Scientist: The target is a putative NAD(P)H nitroreductase from Alteromonadaceae, and the binder is a 71-residue minibinder.

Target sequence: MNAIDLLLNRVSYNKLLYPAPQGEQLNNILQAGCNVPDHGGLMPWRFILFKDESLTDLGEIFAEAAEQNQATDEQIAKAKNMPLRAPLIIAVIAKITPEHKIPESEQLITAGCSVHAMQMAAVAQGFQGIWRTGAYAYHPYVQQQLKLGDNEQIVGYLYLGTPDGEVPKKQRPNPAQFVQYW

Starting design: GNEELTREDYEIQLEYARSQYEEMVDDEADEKILEKFKELLEEYEEALERGDSEEMDELFWKMDRVFESFL

Predicted complex (target, then binder):
Amino acid sequence: MNAIDLLLNRVSYNKLLYPAPQGEQLNNILQAGCNVPDHGGLMPWRFILFKDESLTDLGEIFAEAAEQNQATDEQIAKAKNMPLRAPLIIAVIAKITPEHKIPESEQLITAGCSVHAMQMAAVAQGFQGIWRTGAYAYHPYVQQQLKLGDNEQIVGYLYLGTPDGEVPKKQRPNPAQFVQYW
Amino acid sequence: GNEELTREDYEIQLEYARSQYEEMVDDEADEKILEKFKELLEEYEEALERGDSEEMDELFWKMDRVFESFL
């Protein structure tokens, strides 16, 4: 795939089937997530992969979090099924080094770059994906169950798989409204 | 530069936008968000019937922005 076309044509594609990226394909995605601008060389990221039976495990965690929020039975069932919408989920965790000369905001930005780079590496190899955040990135029970440390936070859940259908082409906005020449 | 999109390209956009709407419904997005998206989707369907590419490009951008804000 042409690299410019990759960057200009991306969408958040939500209809995802098997197969998931695996083997070398998955390794390329993870390496891309580790090859992002990183001020101070802190490597402020780690990845939790969910596939096969562990997708169901994640769904049980989301269902319990929904129940703690006094969700209806229908809402609990929906939460339980959220991770089943893709054959692979990468939970991207920002691993912050506190009180460092590199601000926490820069470390968090670097972890966000990891998510985007991994999504682009998946698309470059013919997969599709969608970066979702939502309530379960911020829910204390989910954070506890995924064993997040005190200086860690979930940046998001990157859902990856084979696209179920054609990927739309789109026109790009003119960037001029965001540009000032000094 | 942007390439000229065909009617088939716009039909693919519509199918994708419908899947975005379905996800937001299933995930119980705020009612105001769902109403806005549905209005944009109906406008898109009308623009497709007229072959109004400029309007479809604008509407698809708006719908994609709404979906991205939900995620």

How does the binder sit?

Colleague: The structures and outcomes here are all computed, with no affinity measurements behind them. The binder's first and third helices lie against target loops spanning Arg10 to Lys15 and Glu166 to Pro173, with binder Tyr16 touching both. The far end of the first helix approaches target Lys78, Arg85 and Arg132. The binder's N-terminal loop follows target Lys169 to Arg172, while its C-terminus meets target Ile130 and Thr133.

Scientist: Take a mutant with asparagine in place of Ser19 and tyrosine in place of Asp26, both in the binder's first helix. How does it fare?

Colleague: Predicted binding is essentially unchanged, so the starting design remains the running best. Asn19 keeps the backbone hydrogen bond to target Asn14 but loses serine's side-chain bond. Tyr26 keeps its backbone bond to target Lys78 and also leans against that residue. Backbone bonds can survive a change of side chain, which may explain the tolerance.

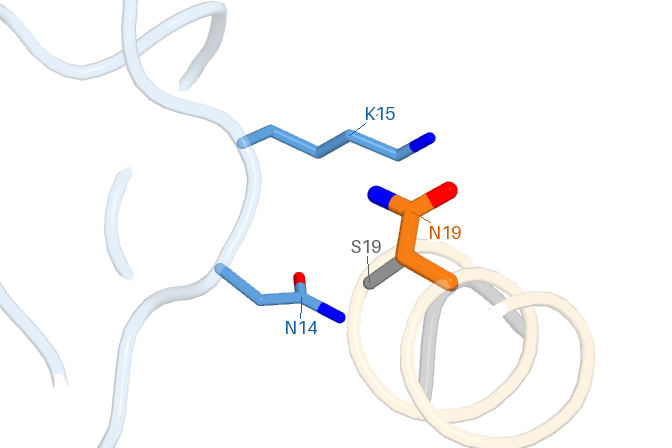
Asparagine in place of Ser19 near target Asn14 and Lys15, with the old side chain gray, the new one orange and target residues blue. Here and below, any dashes link polar atoms that lie close in one sampled model; only those that persist from model to model count as bonds in the text.

Scientist: What about histidine in place of Asn2 and tyrosine in place of Glu3, in the N-terminal loop?

Colleague: That ranks about level and is not kept. Both positions still hydrogen-bond to target Gln171, position 3 through its backbone. His2 gives up asparagine's contacts with target Arg172, apparently at little cost.

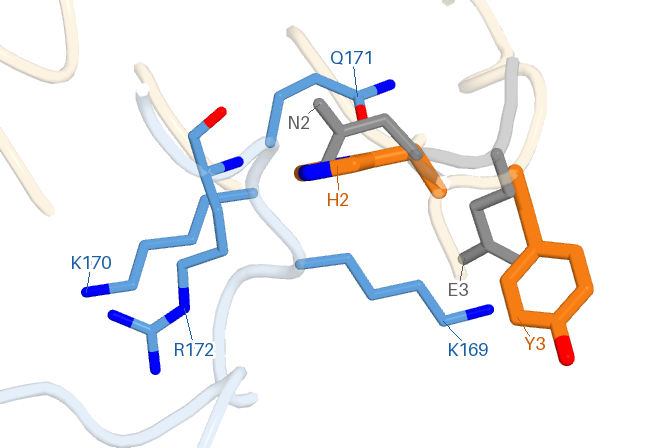
Histidine in place of Asn2 and tyrosine in place of Glu3, beside target Lys169 to Arg172.

Scientist: And valine in place of Ile12 in the first helix, with tyrosine in place of Trp61 in the third?

Colleague: The modelled interaction holds steady, and the running best stays. Valine still rests against target Glu166 and Pro168, and tyrosine against target Pro173. The smaller side chains seem sufficient to cover these spots.

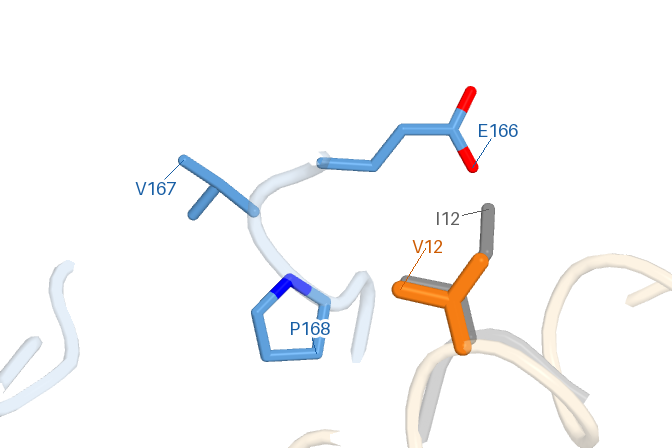
Valine in place of Ile12, with target Glu166, Val167 and Pro168.

Scientist: Suppose we put alanine in place of Gln13 and glutamine in place of Glu68, again in the first and third helices.

Colleague: This mutant underperforms in silico. Alanine cannot make glutamine's hydrogen bond to the backbone of target Lys169. Gln68 still bonds to target Ser12 but, being neutral, loses the salt bridge to target Arg10. The backbone bond between binder Leu71 and target Thr133 also disappears. Either edit could be responsible.

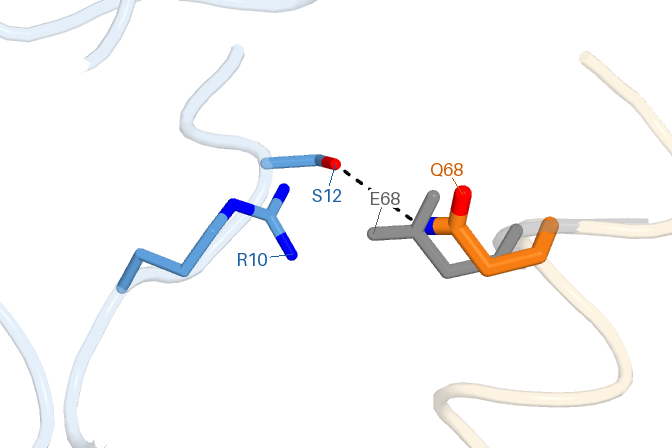
Glutamine in place of Glu68, with target Arg10 and Ser12.

Scientist: How about valine in place of Glu23 and glutamate in place of Asp64, on those same helices?

Colleague: Predicted binding hardly moves, so neither is adopted. Valine loses the hydrogen bond to target Asn14 and the salt bridges to target Arg85 and Arg132, though binder Asp27 picks up Arg132, perhaps compensating. Glu64 keeps the salt bridge to target Lys170 and also lies against that lysine, while binder Glu68 lets go of target Arg10.

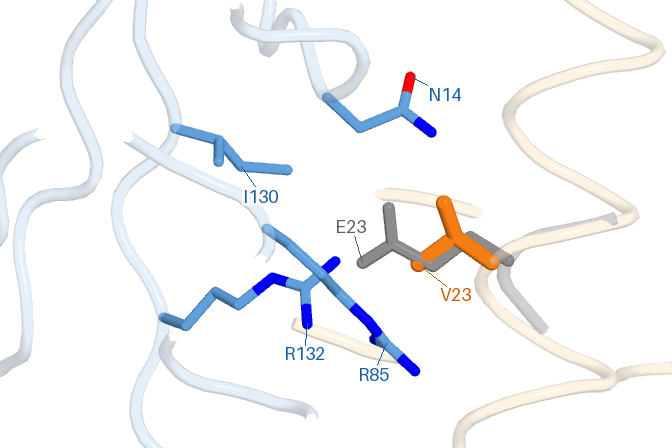
Valine in place of Glu23, among target Asn14, Arg85, Ile130 and Arg132.

Scientist: What does serine in place of Glu4, in the N-terminal loop, do alongside aspartate in place of Glu23?

Colleague: It ranks much the same and is set aside. Neither residue at position 4 holds on to the target. The shorter Asp23 loses the hydrogen bond to target Asn14 but still pairs with target Arg85 and Arg132, and binder Asp27 joins it at Arg132. That basic patch stays well supplied with negative charge.

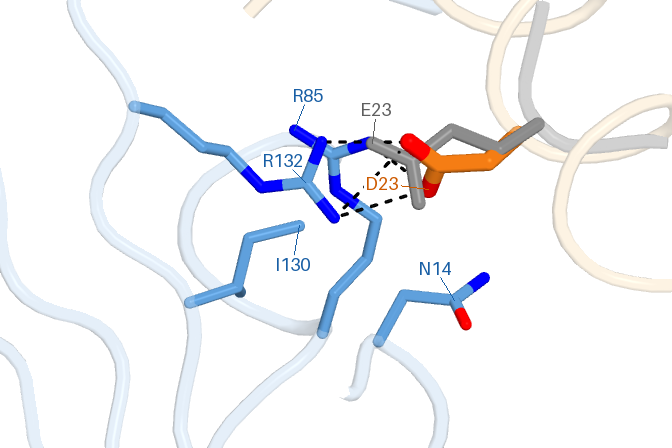
Aspartate in place of Glu23, with target Asn14, Arg85, Ile130 and Arg132.

Scientist: Now glutamate in place of Gln13, and glutamine in place of Glu28, just past the first helix?

Colleague: Predicted binding is far weaker. Glutamate has no amide to donate a hydrogen bond to a backbone carbonyl, a plausible reason the link to target Lys169 vanishes. Gln28 keeps its bond to target Gln75 but loses the salt bridge to target Lys78. Binder Asn2 also releases target Arg172. The damage can't be assigned to one edit.

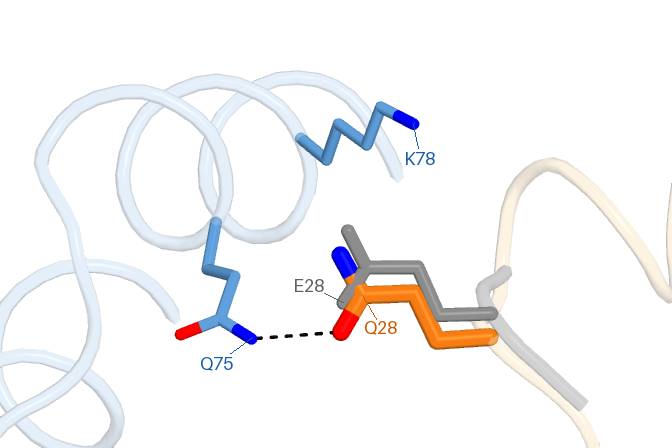
Glutamine in place of Glu28, beside target Gln75 and Lys78.

Scientist: What happens with glutamine in place of Leu5 in the N-terminal loop and leucine in place of Phe67 in the third helix?

Colleague: The modelled interaction gets weaker. Leu5 lies along target Lys169 and Lys170, whose long side chains offer greasy surface, whereas polar glutamine only grazes the loop. Leu67 loses the ring's contact with target Asn14 and Ile130. Binder Gln20 gains hydrogen bonds to target Ser12 and Asn14, but these apparently don't make up for the losses.

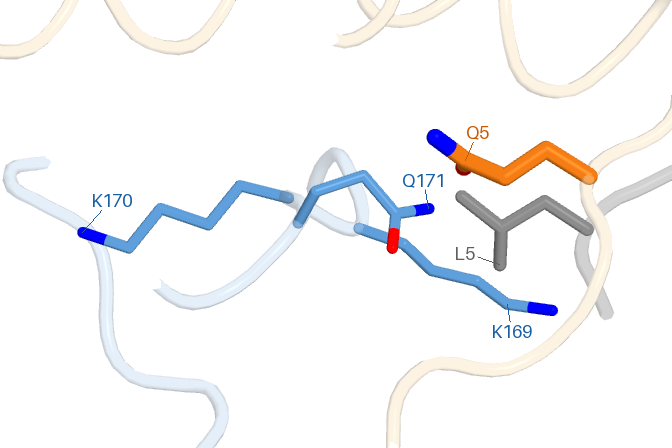
Glutamine in place of Leu5, near target Lys169, Lys170 and Gln171.

Scientist: And tyrosine in place of Asp27, at the end of the first helix, with tyrosine in place of Phe60 in the third?

Colleague: That ranks far lower. Tyr27 trades the salt bridge to target Arg85 for a hydrogen bond and contact with Arg85 and Met82, and binder Glu23 loses its bridge to Arg85 too. Phe60 nestles against target Pro168 and Lys170, but Tyr60 only brushes that loop. Its added hydroxyl may fit poorly there, though this mutant doesn't separate the edits.

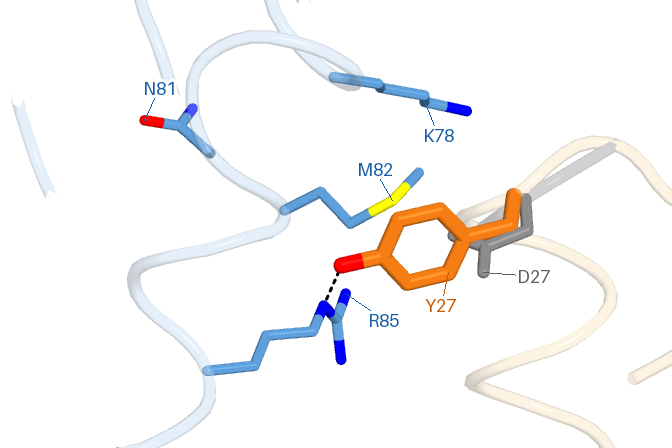
Tyrosine in place of Asp27, with target Lys78, Asn81, Met82 and Arg85.

Scientist: Consider arginine in place of Ile12, together with aspartate in place of Glu23.

Colleague: There is no real change in predicted binding, and the running best stands. Arginine gains a salt bridge to target Glu166 but loses contact with target Pro168, possibly an even trade. Asp23 again keeps its bridges to the target arginines while dropping the hydrogen bond to target Asn14.

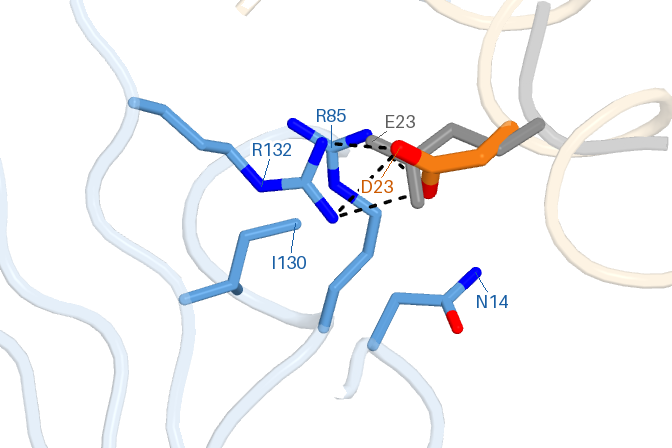
Aspartate in place of Glu23, shown against target Asn14, Arg85, Ile130 and Arg132.

Scientist: What of lysine in place of Gln13 and glutamate in place of Asp27?

Colleague: The pair is expected to hurt a great deal. The local contacts don't explain it: Lys13 still bonds to the backbone of target Lys169, and Glu27 keeps the bridge to target Arg85 while adding contact with Met82. However, binder Asn2 and Glu3 lose their bonds to target Arg172 and Gln171, respectively. Added positive charge beside this lysine-rich loop might unsettle it.

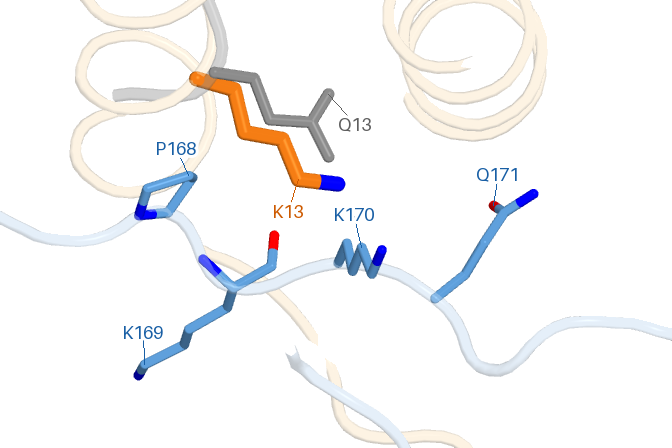
Lysine in place of Gln13, beside target Pro168 to Gln171.

Scientist: And asparagine in place of Gln13, with lysine in place of Leu34 in the second helix?

Colleague: Predicted binding is weaker. Asn13 keeps the bond to target Lys169 and touches target Pro168, but binder Ile12 loses that proline. Binder Arg65 also comes close to target Arg10 and Lys170, where like charges may repel. Position 34 stays off the interface, though it could affect the fold. The Lys169 bond alone seems not to be enough.

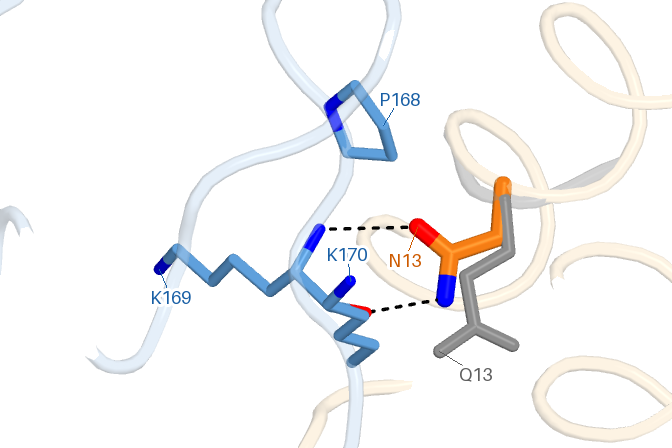
Asparagine in place of Gln13, with target Pro168, Lys169 and Lys170.

Scientist: How does valine in place of Ile12 do with asparagine in place of Gln20, also in the first helix?

Colleague: It outperforms in silico and becomes the running best, so both edits carry forward. The contacts offer no clear reason. Val12 preserves the packing against target Glu166 and Pro168, Asn20 only skims target Ser12 and Asn14, and binder Ser19 loses its backbone bond to Asn14. Val12 gave no gain alongside Tyr61, which hints at Asn20 without isolating it.

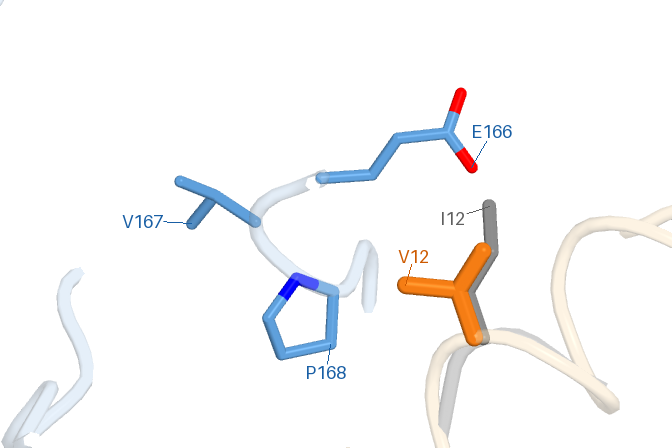
Valine in place of Ile12, next to target Glu166, Val167 and Pro168.

Scientist: On that design, what about serine in place of Glu23 and tyrosine in place of Asp27?

Colleague: It ranks on a par with the running best and is not kept. These positions lose their salt bridges, but Ser23 hydrogen-bonds to target Arg132. Tyr27 lies against target Met82, Arg85 and Arg132, bonding to target Tyr159 and the Met82 backbone. Packing and hydrogen bonds can apparently stand in for charge here. That casts more suspicion on Tyr60 in the earlier Tyr27 mutant, although the backgrounds differ.

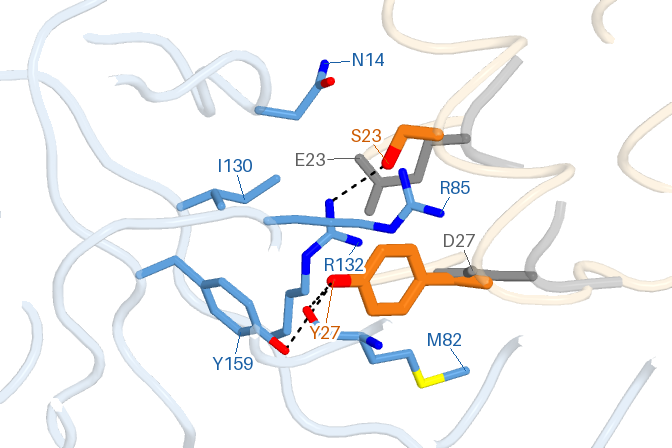
Serine in place of Glu23 and tyrosine in place of Asp27, among target Asn14, Met82, Arg85, Ile130, Arg132 and Tyr159.

Scientist: Then serine in place of Asp27, with aspartate in place of Glu68?

Colleague: This one ranks lower, and the binder shifts on the target. Ser27 loses target Arg85 and finds no other partner. Asp68 leaves target Arg10 and Ser12 to pair with target Arg132. Binder Tyr16 comes away from target Val11 and Ser12 and bonds to Asn14 instead. The shorter side chains may no longer support the original placement.

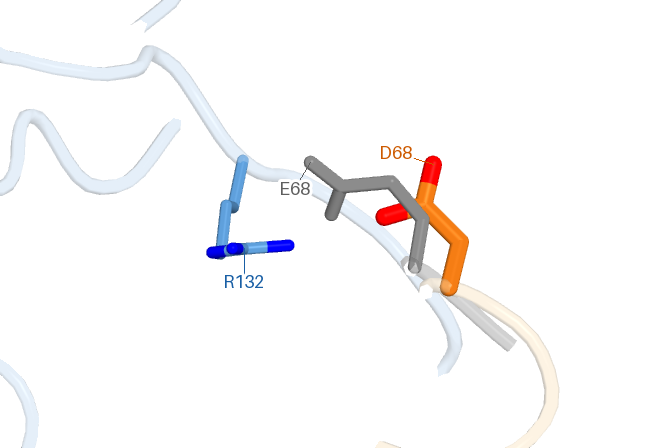
Aspartate in place of Glu68 near target Arg132, with the old binder laid onto the new pose.

Scientist: What about aspartate in place of Glu22 in the first helix, and glutamate in place of Leu71 at the C-terminus?

Colleague: The modelled interaction gets much weaker, and the binder moves again. Asp22 loses the salt bridge to target Lys15. Glu71 gives up leucine's contact with target Ile130 and its backbone bond to target Thr133, pairing with target Arg85 and Arg132 instead. Binder Tyr16 once more leaves target Val11 and Ser12. The new charge may draw the binder out of position, though Asp22 could contribute.

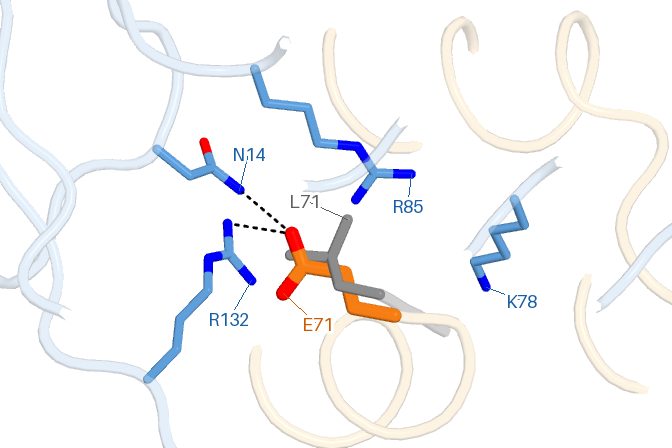
Glutamate in place of Leu71, with target Asn14, Lys78, Arg85 and Arg132 and the old binder laid onto the new pose.

Scientist: And glutamine in place of Glu43 in the second helix, with glutamate in place of Asp64?

Colleague: Predicted binding is stronger, and this mutant becomes the running best. The longer Glu64 lies along target Lys170 while keeping the salt bridge, and binder Glu68 loses its bridge to target Arg10. Gln43 is off the interface but removes a negative charge. The added packing may help, yet Glu64 brought no gain alongside Val23, so neither edit gets sole credit.

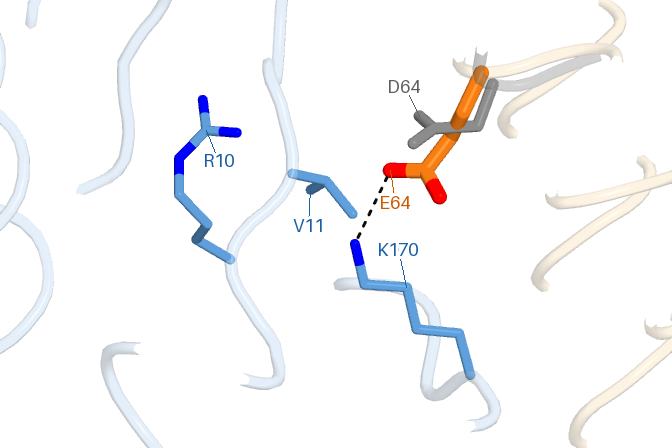
Glutamate in place of Asp64, with target Arg10, Val11 and Lys170.

Scientist: Which design is best overall?

Colleague: That one, which carries Val12, Asn20, Gln43 and Glu64. It ranks higher than the start, and its interface is predicted with confidence.

Final design: GNEELTREDYEVQLEYARSNYEEMVDDEADEKILEKFKELLEQYEEALERGDSEEMDELFWKMERVFESFL

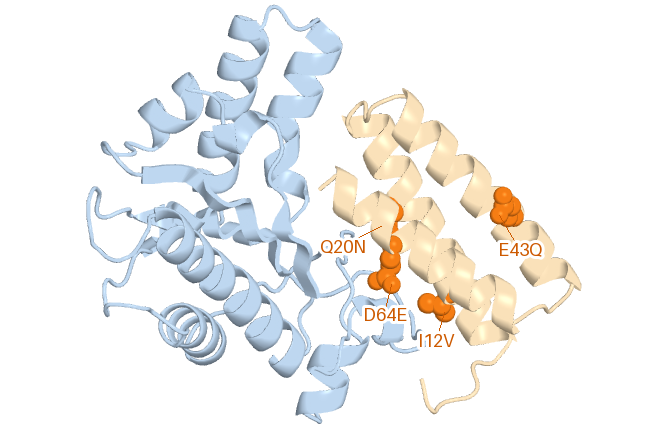
The final complex, with the target pale blue, the binder pale orange and side chains that differ from the start as orange spheres.

Scientist: So what does this target want from a binder?

Colleague: The edits came in pairs, so the lessons are inferences. The predictions favor nonpolar packing from binder Leu5 and Phe60 against target Pro168 to Lys170, and from Phe67 and Leu71 against target Ile130. They favor keeping binder Tyr16 seated at target Val11 and Ser12, and glutamine at position 13, since every mutant replacing it ranks lower.

Among polar contacts, they favor binder glutamates at 64 by target Lys170, at 68 by target Ser12 and at 28 by target Gln75, while the bridge to target Arg10 looks dispensable. Binder positions 12 and 23 tolerate variety, and position 27 can take aspartate or, alongside Ser23, tyrosine against target Arg85.

They disfavor polar replacements at the nonpolar contacts of binder 5, 60 and 71, a smaller side chain at 67, charge at 13, and new salt bridges that come at the price of moving Tyr16.